# Reading an antibody interface on a helical target, one variant at a time

The surface that this binder covers is mostly helical, with a short loop at one edge. Greasy patches of leucine, valine and alanine lie beside acidic and basic side chains, so a binder here has to satisfy both. The target is a DUF1476 family protein from Acetobacteraceae, and the binder is an antibody Fv made of a heavy chain (VH) and a light chain (VL). All structures and outcomes below are computed estimates of interface quality, with no laboratory evidence behind them.

Target sequence: MTQIQTALAADITLHSLEQATAESPRARRNLLIGLWAGRRLGLPEAELPRYALDVMWVDHAEPGDADVIHKLAADFDAAGCCVGDEALRSELTVAQRRAYAETVLHLL

Starting design: VH: QVQLVQSGAEVKKPGASVKVSCKASGYTPVIYLIHWVRQAPGQGLEWMGNILPARGKTNYAEKFKNRVTMTRDTSISTAYMELSRLRSDDTAVYYCARREPYRNRVYWGQGTLVTVSS VL: DIVMTQSPLSLPVTPGEPASISCRSSQNLLSSKGNNRLEWYLQKPGQSPQLLIYKASNRASGVPDRFSGSGSGTDFTLKISRVEAEDVGVYYCFQTLGGTGTFGQGTKVEIK

Structure prediction before any mutation:
Amino acid sequence: MTQIQTALAADITLHSLEQATAESPRARRNLLIGLWAGRRLGLPEAELPRYALDVMWVDHAEPGDADVIHKLAADFDAAGCCVGDEALRSELTVAQRRAYAETVLHLL
Amino acid sequence: QVQLVQSGAEVKKPGASVKVSCKASGYTPVIYLIHWVRQAPGQGLEWMGNILPARGKTNYAEKFKNRVTMTRDTSISTAYMELSRLRSDDTAVYYCARREPYRNRVYWGQGTLVTVSS
Amino acid sequence: DIVMTQSPLSLPVTPGEPASISCRSSQNLLSSKGNNRLEWYLQKPGQSPQLLIYKASNRASGVPDRFSGSGSGTDFTLKISRVEAEDVGVYYCFQTLGGTGTFGQGTKVEIK
């Protein structure tokens, strides 16, 4: 059972997701982009961890950045938000750099 | 698994209002639209409008714009559709539906029969 | 509001034969992102509607490959390559442009 699946079996909190992604730059990146997207979409703070987990699940189901970008693009488009694909890819790059710092480099 | 459970059937007189509820269970993020669709007996589907629960933003079909109000209470995962100044041709089954954008799944409530008769 | 016009409104079919349903919109349904905002739904007798096709030509999950959608802009077609008895019901096109929606009148497909 992966650390992500363990978080699914417990109450979903930001803390539990941060612990579950501590050793995986890719999982941490997906957590970070999910949190950013949820806030930009207007989700309440209480719903952000579950939304971020859904973003992480999309990538876990099939590897590759396209599924994450397509998930976010579909959600922004359906919500009528004006975040375009270029902005999403830029934010994914930011999330990737931060995830690398937080996991591989252990920088806070 | 997502389920949408609607309030029960109602009988109304012309000129009254009706408020139908639609409660979601399962993972139903407030950023996914809830649509309201009605179907008069023996007739086709008619889109009434939608609401984005996260922001309360609505879009109404022009036909209903002056008589419909769509609201939500995100704390209980419930959307509402209120139709005012009812007339006999408002007799229909009223559905709520939730569209998942990425997965392209649509979940429908069981429908609420509203009968308008004198 | 965008008006959606279907033809025919009634379509009696023989099992095993093809069927074709037309949908025309009063406005171009091509979004700024290059997607046709057109869906097809089937409402089988006594059931809630089910999504068949999204973005004019993409089959929803679990929809048999005998269903196909085509068209762009204002003219769209749903085709059933070989109609089966389970395909009876009312077919609707549905536009989703600009966050709004409109159903066509419906096409009742039945076995003759």
């Amino acid at each position: 059972m992966t650390q992500i699946q363990t978080a699914l079996a417990a109450d979903i909190t930001l803390h539990s997701l941060e612990q579950a992604t501590a050793e995986s730059p890719r999982a941490r990146r997906n957590l970070l982009i999910g949190l950013w997207a949820g806030r930009r979409l207007g989700l309440p703070e209480a719903e952000l961890p579950r939304y971020a987990l859904d973003v992480m699940w999309v990538d876990h189901a099939e590897p590759g950045d396209a599924d994450v970008i397509h998930k976010l693009a579909a959600d922004f488009d359906a919500a009528g938000c004006c975040v375009g694909d270029e902005a999403l890819r830029s934010e994914l790059t930011v999330a990737q750099r931060r995830a690398y710092a937080e996991t591989v480099l252990h920088l806070l | 698994q997502v389920q949408l459970v609607q309030s029960g059937a109602e009988v109304k007189k012309p000129g009254a209002s009706v408020k139908v509820s639609c409660k979601a269970s399962g993972y139903t993020p407030v950023i996914y639209l809830i649509h309201w669709v009605r179907q008069a007996p023996g007739q086709g589907l008619e889109w009434m409008g939608n609401i984005l629960p996260a922001r309360g933003k609505t879009n109404y079909a022009e036909k209903f714009k002056n008589r419909v109000t769509m609201t939500r209470d995100t704390s209980i995962s419930t959307a509402y559709m209120e139709l005012s100044r009812l007339r006999s041709d408002d007799t229909a089954v009223y559905y709520c539906a939730r569209r998942e954008p990425y997965r392209n799944r649509v979940y429908w409530g069981q429908g609420t029969l509203v009968t308008v008769s004198s | 509001d965008i008006v959606m016009t279907q033809s025919p409104l009634s379509l009696p079919v023989t099992p095993g034969e093809p069927a074709s349903i037309s949908c025309r919109s009063s406005q171009n349904l091509l979004s700024s992102k290059g997607n046709n905002r057109l869906e097809w739904y089937l409402q089988k007798p006594g059931q809630s509607p089910q999504l068949l096709i999204y973005k004019a030509s993409n089959r929803a999950s679990g929809v048999p490959d005998r269903f196909s959608g085509s068209g762009s802009g204002t003219d769209f077609t749903l085709k059933i390559s070989r109609v089966e008895a389970e395909d009876v019901g009312v077919y609707y096109c549905f536009q989703t442009l600009g966050g709004t929606g409109t159903f066509g009148q419906g096409t009742k497909v039945e076995i003759k």

Residues are numbered sequentially along each chain, not by an antibody scheme. In the starting model, VH Ile31 packs against target Leu41, Leu43 and Tyr51, while VH Pro101 sits on target Ala74, Asp75 and Ala78. VH Tyr102 covers target Val58, His70 and Lys71. Two salt bridges add charge pairing: VH Arg103 with target Asp54, and VL Arg37 with target Asp77.

Each variant below carries its edits on the best design so far. Try to guess each outcome before reading the prediction.

## 1. VH Y27P and VH P29H

What happens when two neighboring positions in CDR-H1 change together, Y27P and P29H?

Prediction: This variant is strongly disfavored by the calculation, and the starting design remains the best design so far. Before the edits, VH Tyr27 packs on target Arg50 and Asp54, and VH Pro29 only grazes target Glu47. Afterwards the model finds no placement it can trust, so the new contacts cannot be read. Proline is rigid, and an unsuitable constraint on the loop is one possible reason.

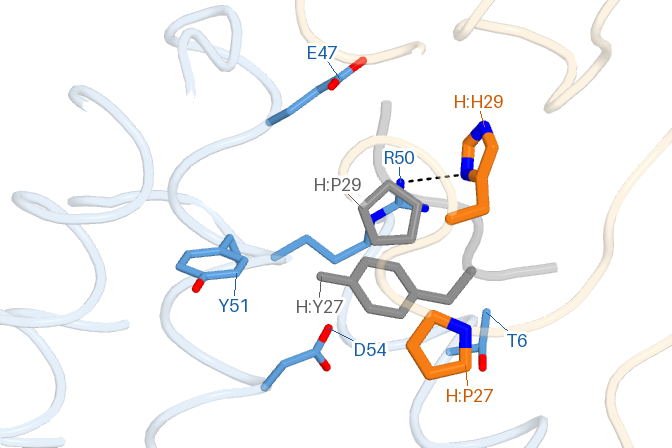
VH Y27P and P29H near target Arg50 and Asp54, with old side chains gray, new ones orange and target residues blue. Only one of the repeated predictions is pictured each time, with dashes for its possible hydrogen bonds; some don't hold up in repeat predictions, and the text doesn't count them.

## 2. VH K57R and VH N104Y

Neither VH Lys57 in CDR-H2 nor VH Asn104 in CDR-H3 has a steady target contact. What do K57R and N104Y do?

Prediction: The modelled interface improves, and both edits are carried forward. The Arg57 side chain now hydrogen-bonds to the backbone of target Ala78 and Ala79 and packs on Ala79, whereas Tyr104 still touches nothing steadily. Arginine keeps the positive charge and offers more hydrogen-bonding groups than lysine, which may explain the new contact. The pose also shifts: VH Tyr27 trades packing on target Asp54 for a hydrogen bond to it, and VH Val30 moves from target Glu47 to Leu43 and Arg50. The gain therefore cannot be assigned to one edit.

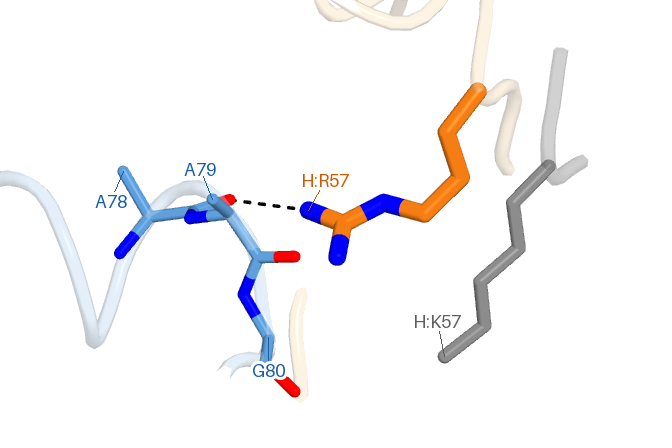
VH K57R beside target Ala78, Ala79 and Gly80.

## 3. VH I31L and VH Y102W

Can CDR-H1 take a differently branched side chain, I31L, while CDR-H3 takes a larger aromatic one, Y102W?

Prediction: The calculation disfavors this variant, so the best design so far is kept. Leu31 holds on to target Tyr51 and Asp75 but loses Leu41. Trp102 still covers target Val58 and Lys71, yet gives up His70 and both the packing and the hydrogen bond that Tyr102 makes with Asp67. Tryptophan is bulkier and lacks tyrosine's hydroxyl, a plausible reason for the poorer fit.

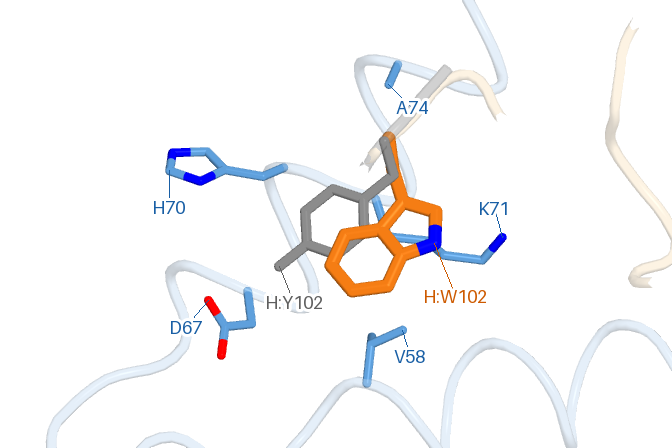
VH Y102W among target Val58, Asp67, His70, Lys71 and Ala74.

## 4. VH R57G and VH P101L

What if VH Arg57 loses its side chain through R57G, while CDR-H3 receives P101L?

Prediction: The modelled interface deteriorates sharply, and neither edit is kept. Gly57 has no steady target contact, so the hydrogen bonds to the backbone of target Ala78 and Ala79 are gone. Leu101 only skims target Ala74, Asp75 and Ala78, where Pro101 packed firmly. The pose shifts too, and VH Tyr102 loses its hydrogen bond to target Asp67. Glycine has no side chain with which to replace arginine's contacts, though the leucine may contribute as much to the decline.

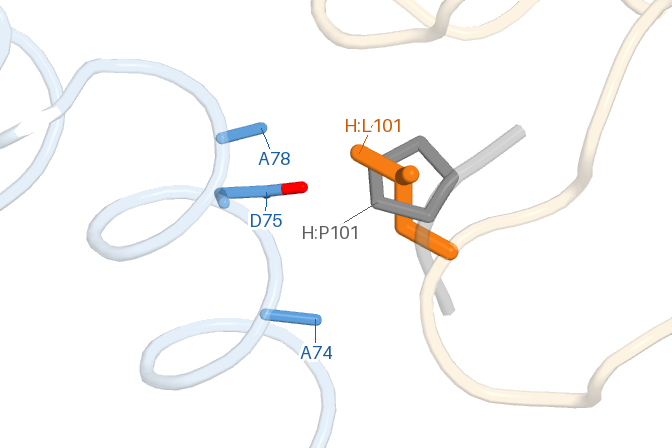
VH P101L facing target Ala74, Asp75 and Ala78.

## 5. VH P29V and VH R57G

Now R57G comes with a different partner, P29V in CDR-H1. How does the pair fare?

Prediction: Again the variant is strongly disfavored by the calculation, and the best design so far stands. VH Pro29 begins with only slight contact to target Arg50 and Asp54, and Val29 has none that is steady. Gly57 merely grazes target Thr6, in a pose unlike the earlier one. Losing arginine's side chain is a likely contributor, since R57G does poorly with both partners, but no variant tests it alone.

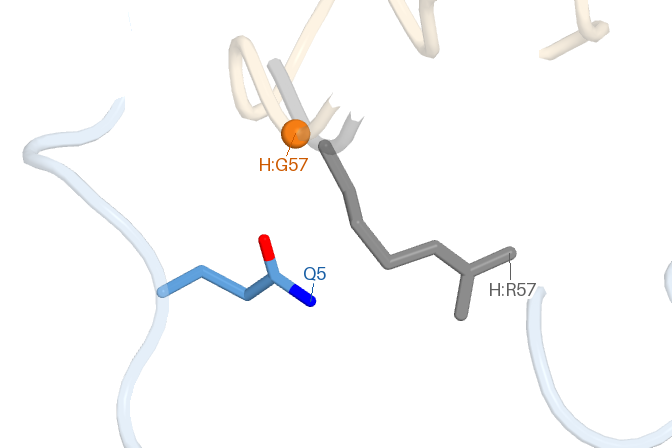
VH R57G near target Gln5, with the old binder laid onto the new pose.

## 6. VH I31K and VH Y102T

What follows from placing a charge in CDR-H1 with I31K and removing an aromatic ring from CDR-H3 with Y102T?

Prediction: The modelled interface deteriorates by a large margin, so both edits are dropped. VH Ile31 had packed on target Leu41, Tyr51 and Asp75, and VH Tyr102 on Val58, Asp67, His70 and Lys71. The variant has no reliable pose in which to look for replacements. Lysine's charge probably suits the greasy contact with Leu41 badly, and threonine is too small to cover what tyrosine covers.

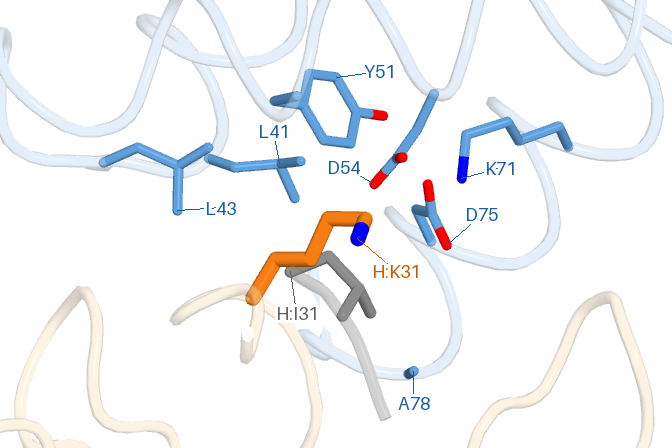
VH I31K amid target residues including Leu41, Leu43, Tyr51 and Lys71.

## 7. VH Y27S and VH R55I

VH Tyr27 hydrogen-bonds to target Asp54, and the VH Arg55 side chain hydrogen-bonds to the backbone of target Leu41. What do Y27S and R55I do to these contacts?

Prediction: This variant is favored by the calculation, and both edits join the best design so far. Ser27 makes no steady target contact, while Ile55 exchanges arginine's hydrogen bond for packing on target Leu43. One hydrophobic side chain against another is a sensible match and may outweigh the polar contacts lost. Whether Ser27 helps or is merely tolerated remains open.

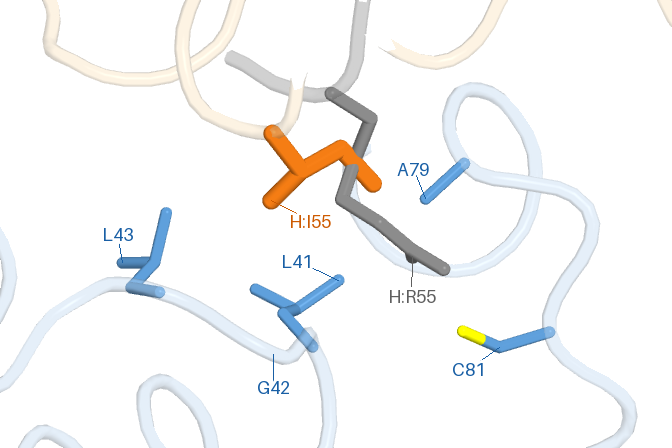
VH R55I near target Leu41, Gly42, Leu43, Ala79 and Cys81.

## 8. VH V30T and VH P101A

Would a similarly sized but polar side chain, V30T, work in CDR-H1 alongside the smaller P101A in CDR-H3?

Prediction: The calculation strongly disfavors the pair, and the previous design is retained. Thr30 keeps target Leu43 and Tyr51, keeps the backbone hydrogen bond to Asp54 and adds one from its side chain, but loses Arg50. Ala101 retains target Ala74 and loses Ala78, while VH Tyr102 gains packing on Ala74. The changes in contact look too modest to explain so large a drop; alanine's smaller surface may be part of it.

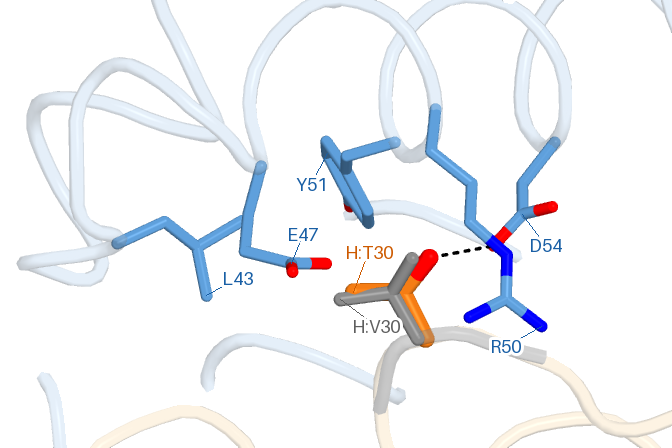
VH V30T beside target Leu43, Glu47, Arg50, Tyr51 and Asp54.

## 9. VH V30M and VL R37Y

What if VH Val30 becomes longer through V30M, and CDR-L1 exchanges its charge for a ring through R37Y?

Prediction: The modelled interface deteriorates severely, so the best design so far is unchanged. VH Val30 had packed on target Leu43, Arg50 and Tyr51, and VL Arg37 had formed a salt bridge with target Asp77. No dependable pose emerges for the variant. Uncharged tyrosine cannot restore that salt bridge, but the methionine may be equally to blame.

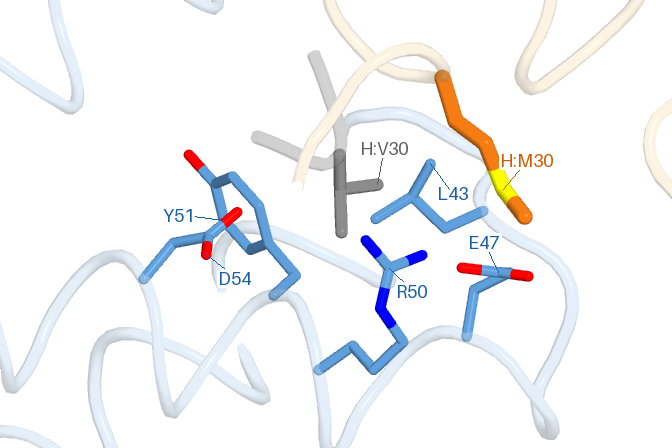
VH V30M near target Leu43, Arg50 and Asp54, with the variant laid onto the earlier design's pose.

## 10. VH V30S and VH I31L

How do two adjacent CDR-H1 edits, V30S and I31L, behave together?

Prediction: Strongly disfavored by the calculation, they are not carried forward. Ser30 adds a side-chain hydrogen bond to target Asp54 and keeps Arg50 and Tyr51, but no longer packs on Leu43. Leu31 keeps only target Asp75, losing Leu41 and Tyr51. VH Arg103 also comes close to target Lys71, which has the same charge. The likeliest reason is lost hydrophobic packing, which the extra hydrogen bond does not appear to repay.

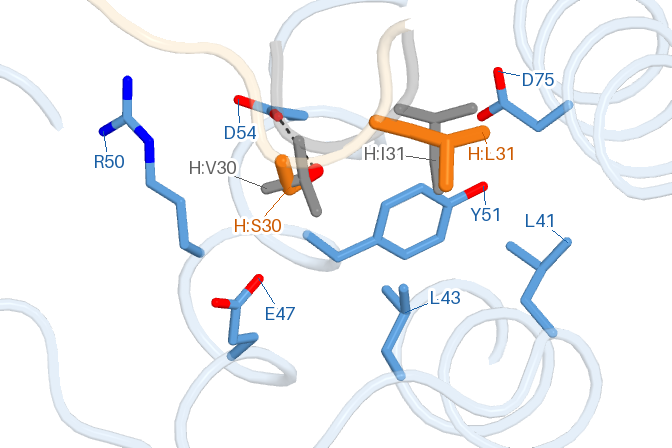
VH V30S and I31L against target Leu41, Leu43, Tyr51, Asp54 and Asp75.

## 11. VH P101I and VH Y102F

In CDR-H3, P101I exchanges one hydrophobic residue for another, and Y102F removes only a hydroxyl. Is this pair tolerated?

Prediction: It is not; the modelled interface deteriorates greatly, and the earlier design stays in place. VH Pro101 had rested on target Ala74 and Ala78, and VH Tyr102 on Val58, His70 and Lys71. With no trustworthy pose for the variant, the contacts do not explain the result or show which edit matters more.

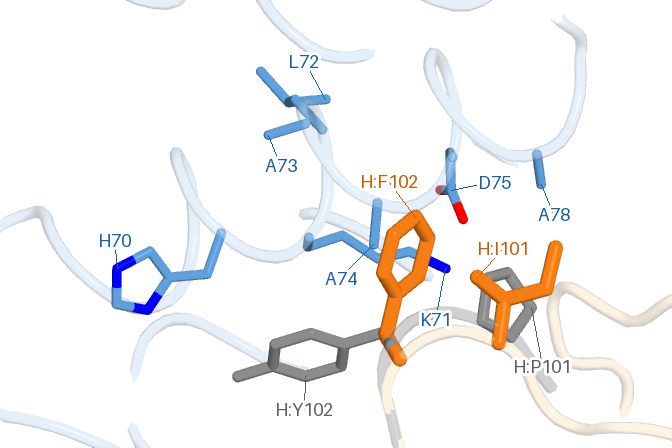
VH P101I and Y102F near target residues including His70, Lys71, Ala74 and Ala78, laid onto the earlier design's pose.

## 12. VH R99Y and VL S31D

VH Arg99 in CDR-H3 and VL Ser31 in CDR-L1 both lack steady target contacts. What do R99Y and S31D bring?

Prediction: The modelled interface improves, and both edits are carried forward. Tyr99 brushes target Ala78, and VH Pro101 regains packing on target Asp75. VL Asp31, however, lies near target Asp77, a pairing of like charges that would normally be unhelpful. The listed contacts leave most of the gain unexplained.

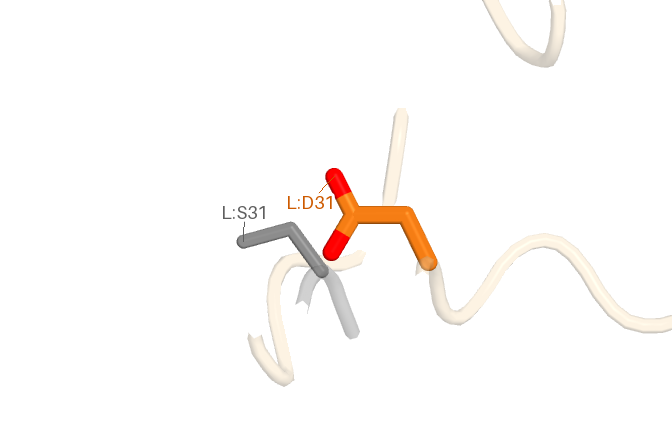
VL S31D, with no target residue close enough to be drawn.

## 13. VH R57K and VL D31S

What happens if VH position 57 returns to lysine through R57K, and VL position 31 to serine through D31S?

Prediction: The variant is strongly disfavored by the calculation, leaving the best design so far as it was. Arg57's side chain had hydrogen-bonded to the backbone of target Ala79; Lys57 instead packs on target Trp57 in a shifted pose. VL Ser31 just grazes target Glu62, and VH Pro101 loses Asp75. Keeping the positive charge at VH 57 is evidently not enough to keep arginine's contact.

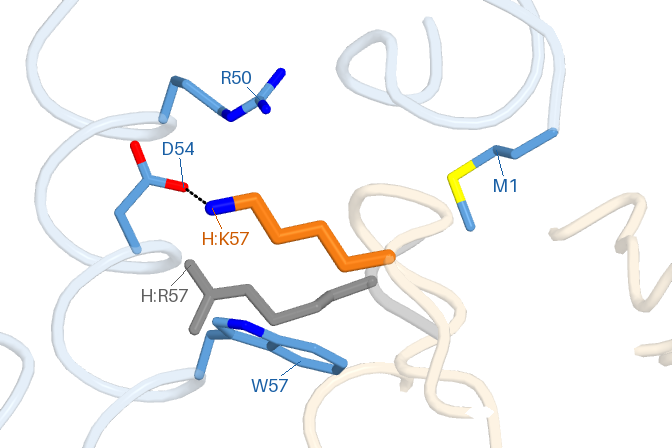
VH R57K near target Met1, Arg50, Asp54 and Trp57, with the old binder laid onto the new pose.

## 14. VH L33F and VH P101Q

Can CDR-H1 accept a ring through L33F while CDR-H3 accepts a polar chain through P101Q?

Prediction: The modelled interface deteriorates sharply, and both edits are rejected. VH Leu33 had only brushed target Ala78, whereas Phe33 packs on target Trp57 and His60. Gln101 also meets His60, abandoning Ala74, Asp75 and Ala78. As the pose shifts, VH Ile55 loses target Leu43. Polar glutamine is probably a poor match for the alanines that proline covered.

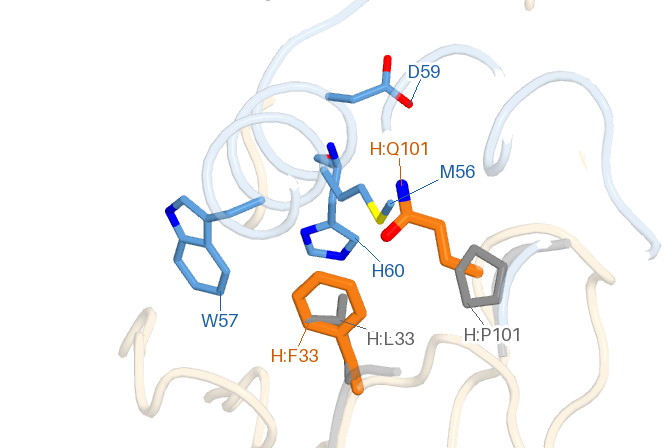
VH L33F and P101Q near target Met56, Trp57, Asp59 and His60, with the old binder laid onto the new pose.

## 15. VH S27Y and VH L33Y

What if S27Y restores the original tyrosine in CDR-H1 and L33Y adds another nearby?

Prediction: The calculation strongly disfavors this variant, so the best design so far does not change. Ser27 had no steady target contact, and Leu33 only brushed target Ala78. The new pose is not reliable enough to interpret. Both edits add bulk, so crowding is possible, but the effects cannot be separated.

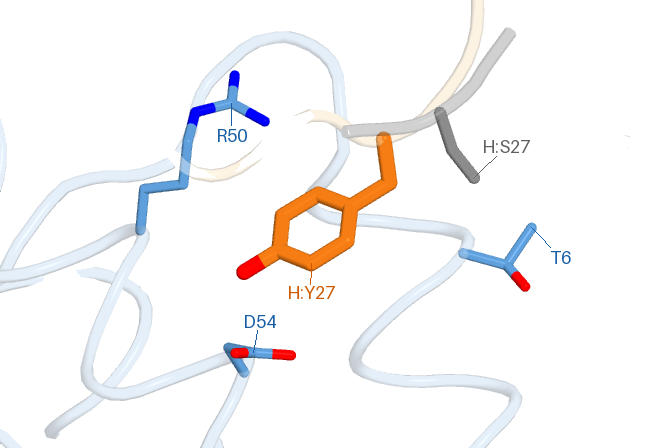
VH S27Y near target Thr6, Arg50 and Asp54.

## The overall best and what this target wants

The overall best is the variant from section 12, predicted to be far better than the start. It carries K57R, N104Y, Y27S, R55I and R99Y in VH, and S31D in VL.

Final design: VH: QVQLVQSGAEVKKPGASVKVSCKASGSTPVIYLIHWVRQAPGQGLEWMGNILPAIGRTNYAEKFKNRVTMTRDTSISTAYMELSRLRSDDTAVYYCARYEPYRYRVYWGQGTLVTVSS VL: DIVMTQSPLSLPVTPGEPASISCRSSQNLLDSKGNNRLEWYLQKPGQSPQLLIYKASNRASGVPDRFSGSGSGTDFTLKISRVEAEDVGVYYCFQTLGGTGTFGQGTKVEIK

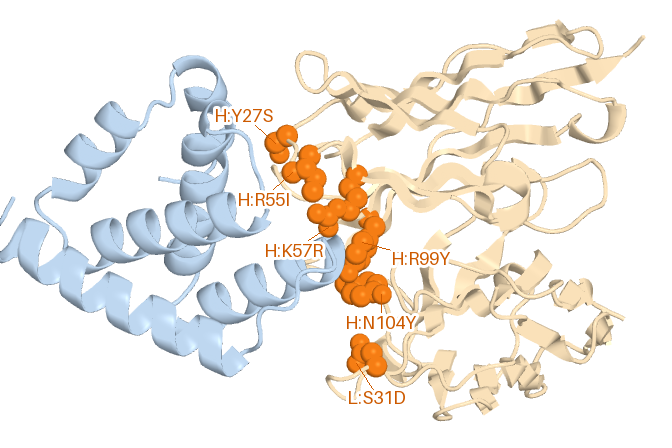
The whole final complex, with the target pale blue, the binder pale orange and the side chains that differ from the start shown as orange spheres.

The predictions favor a compact hydrophobic core from CDR-H1. Valine at VH 30 and isoleucine at VH 31 meet target Leu41, Leu43, Arg50 and Tyr51; every replacement tried at either position loses ground, though always alongside another edit. Isoleucine at VH 55 adds to the greasy contact at Leu43. At VH 57, arginine is preferred for reaching the backbone around target Ala79, and glycine and lysine both appear in poor variants.

In CDR-H3, proline at VH 101 suits the patch formed by target Ala74, Asp75 and Ala78, and leucine, alanine, isoleucine and glutamine all fare badly in combination. Tyrosine at VH 102 is the safest choice over target Val58, His70 and Lys71. On the light chain, arginine at VL 37 pairs with target Asp77, and its one tested replacement does poorly, again with a partner edit.

The predictions advise against charge at VH 31, added bulk at VH 33 and loss of the side chain at VH 57. They also caution against counting hydrogen bonds alone: polar replacements at VH 30 gain one and still rank far lower. Serine at VH 27 is acceptable in the best design, but its own effect, like those of VH Tyr99, VH Tyr104 and VL Asp31, remains unresolved.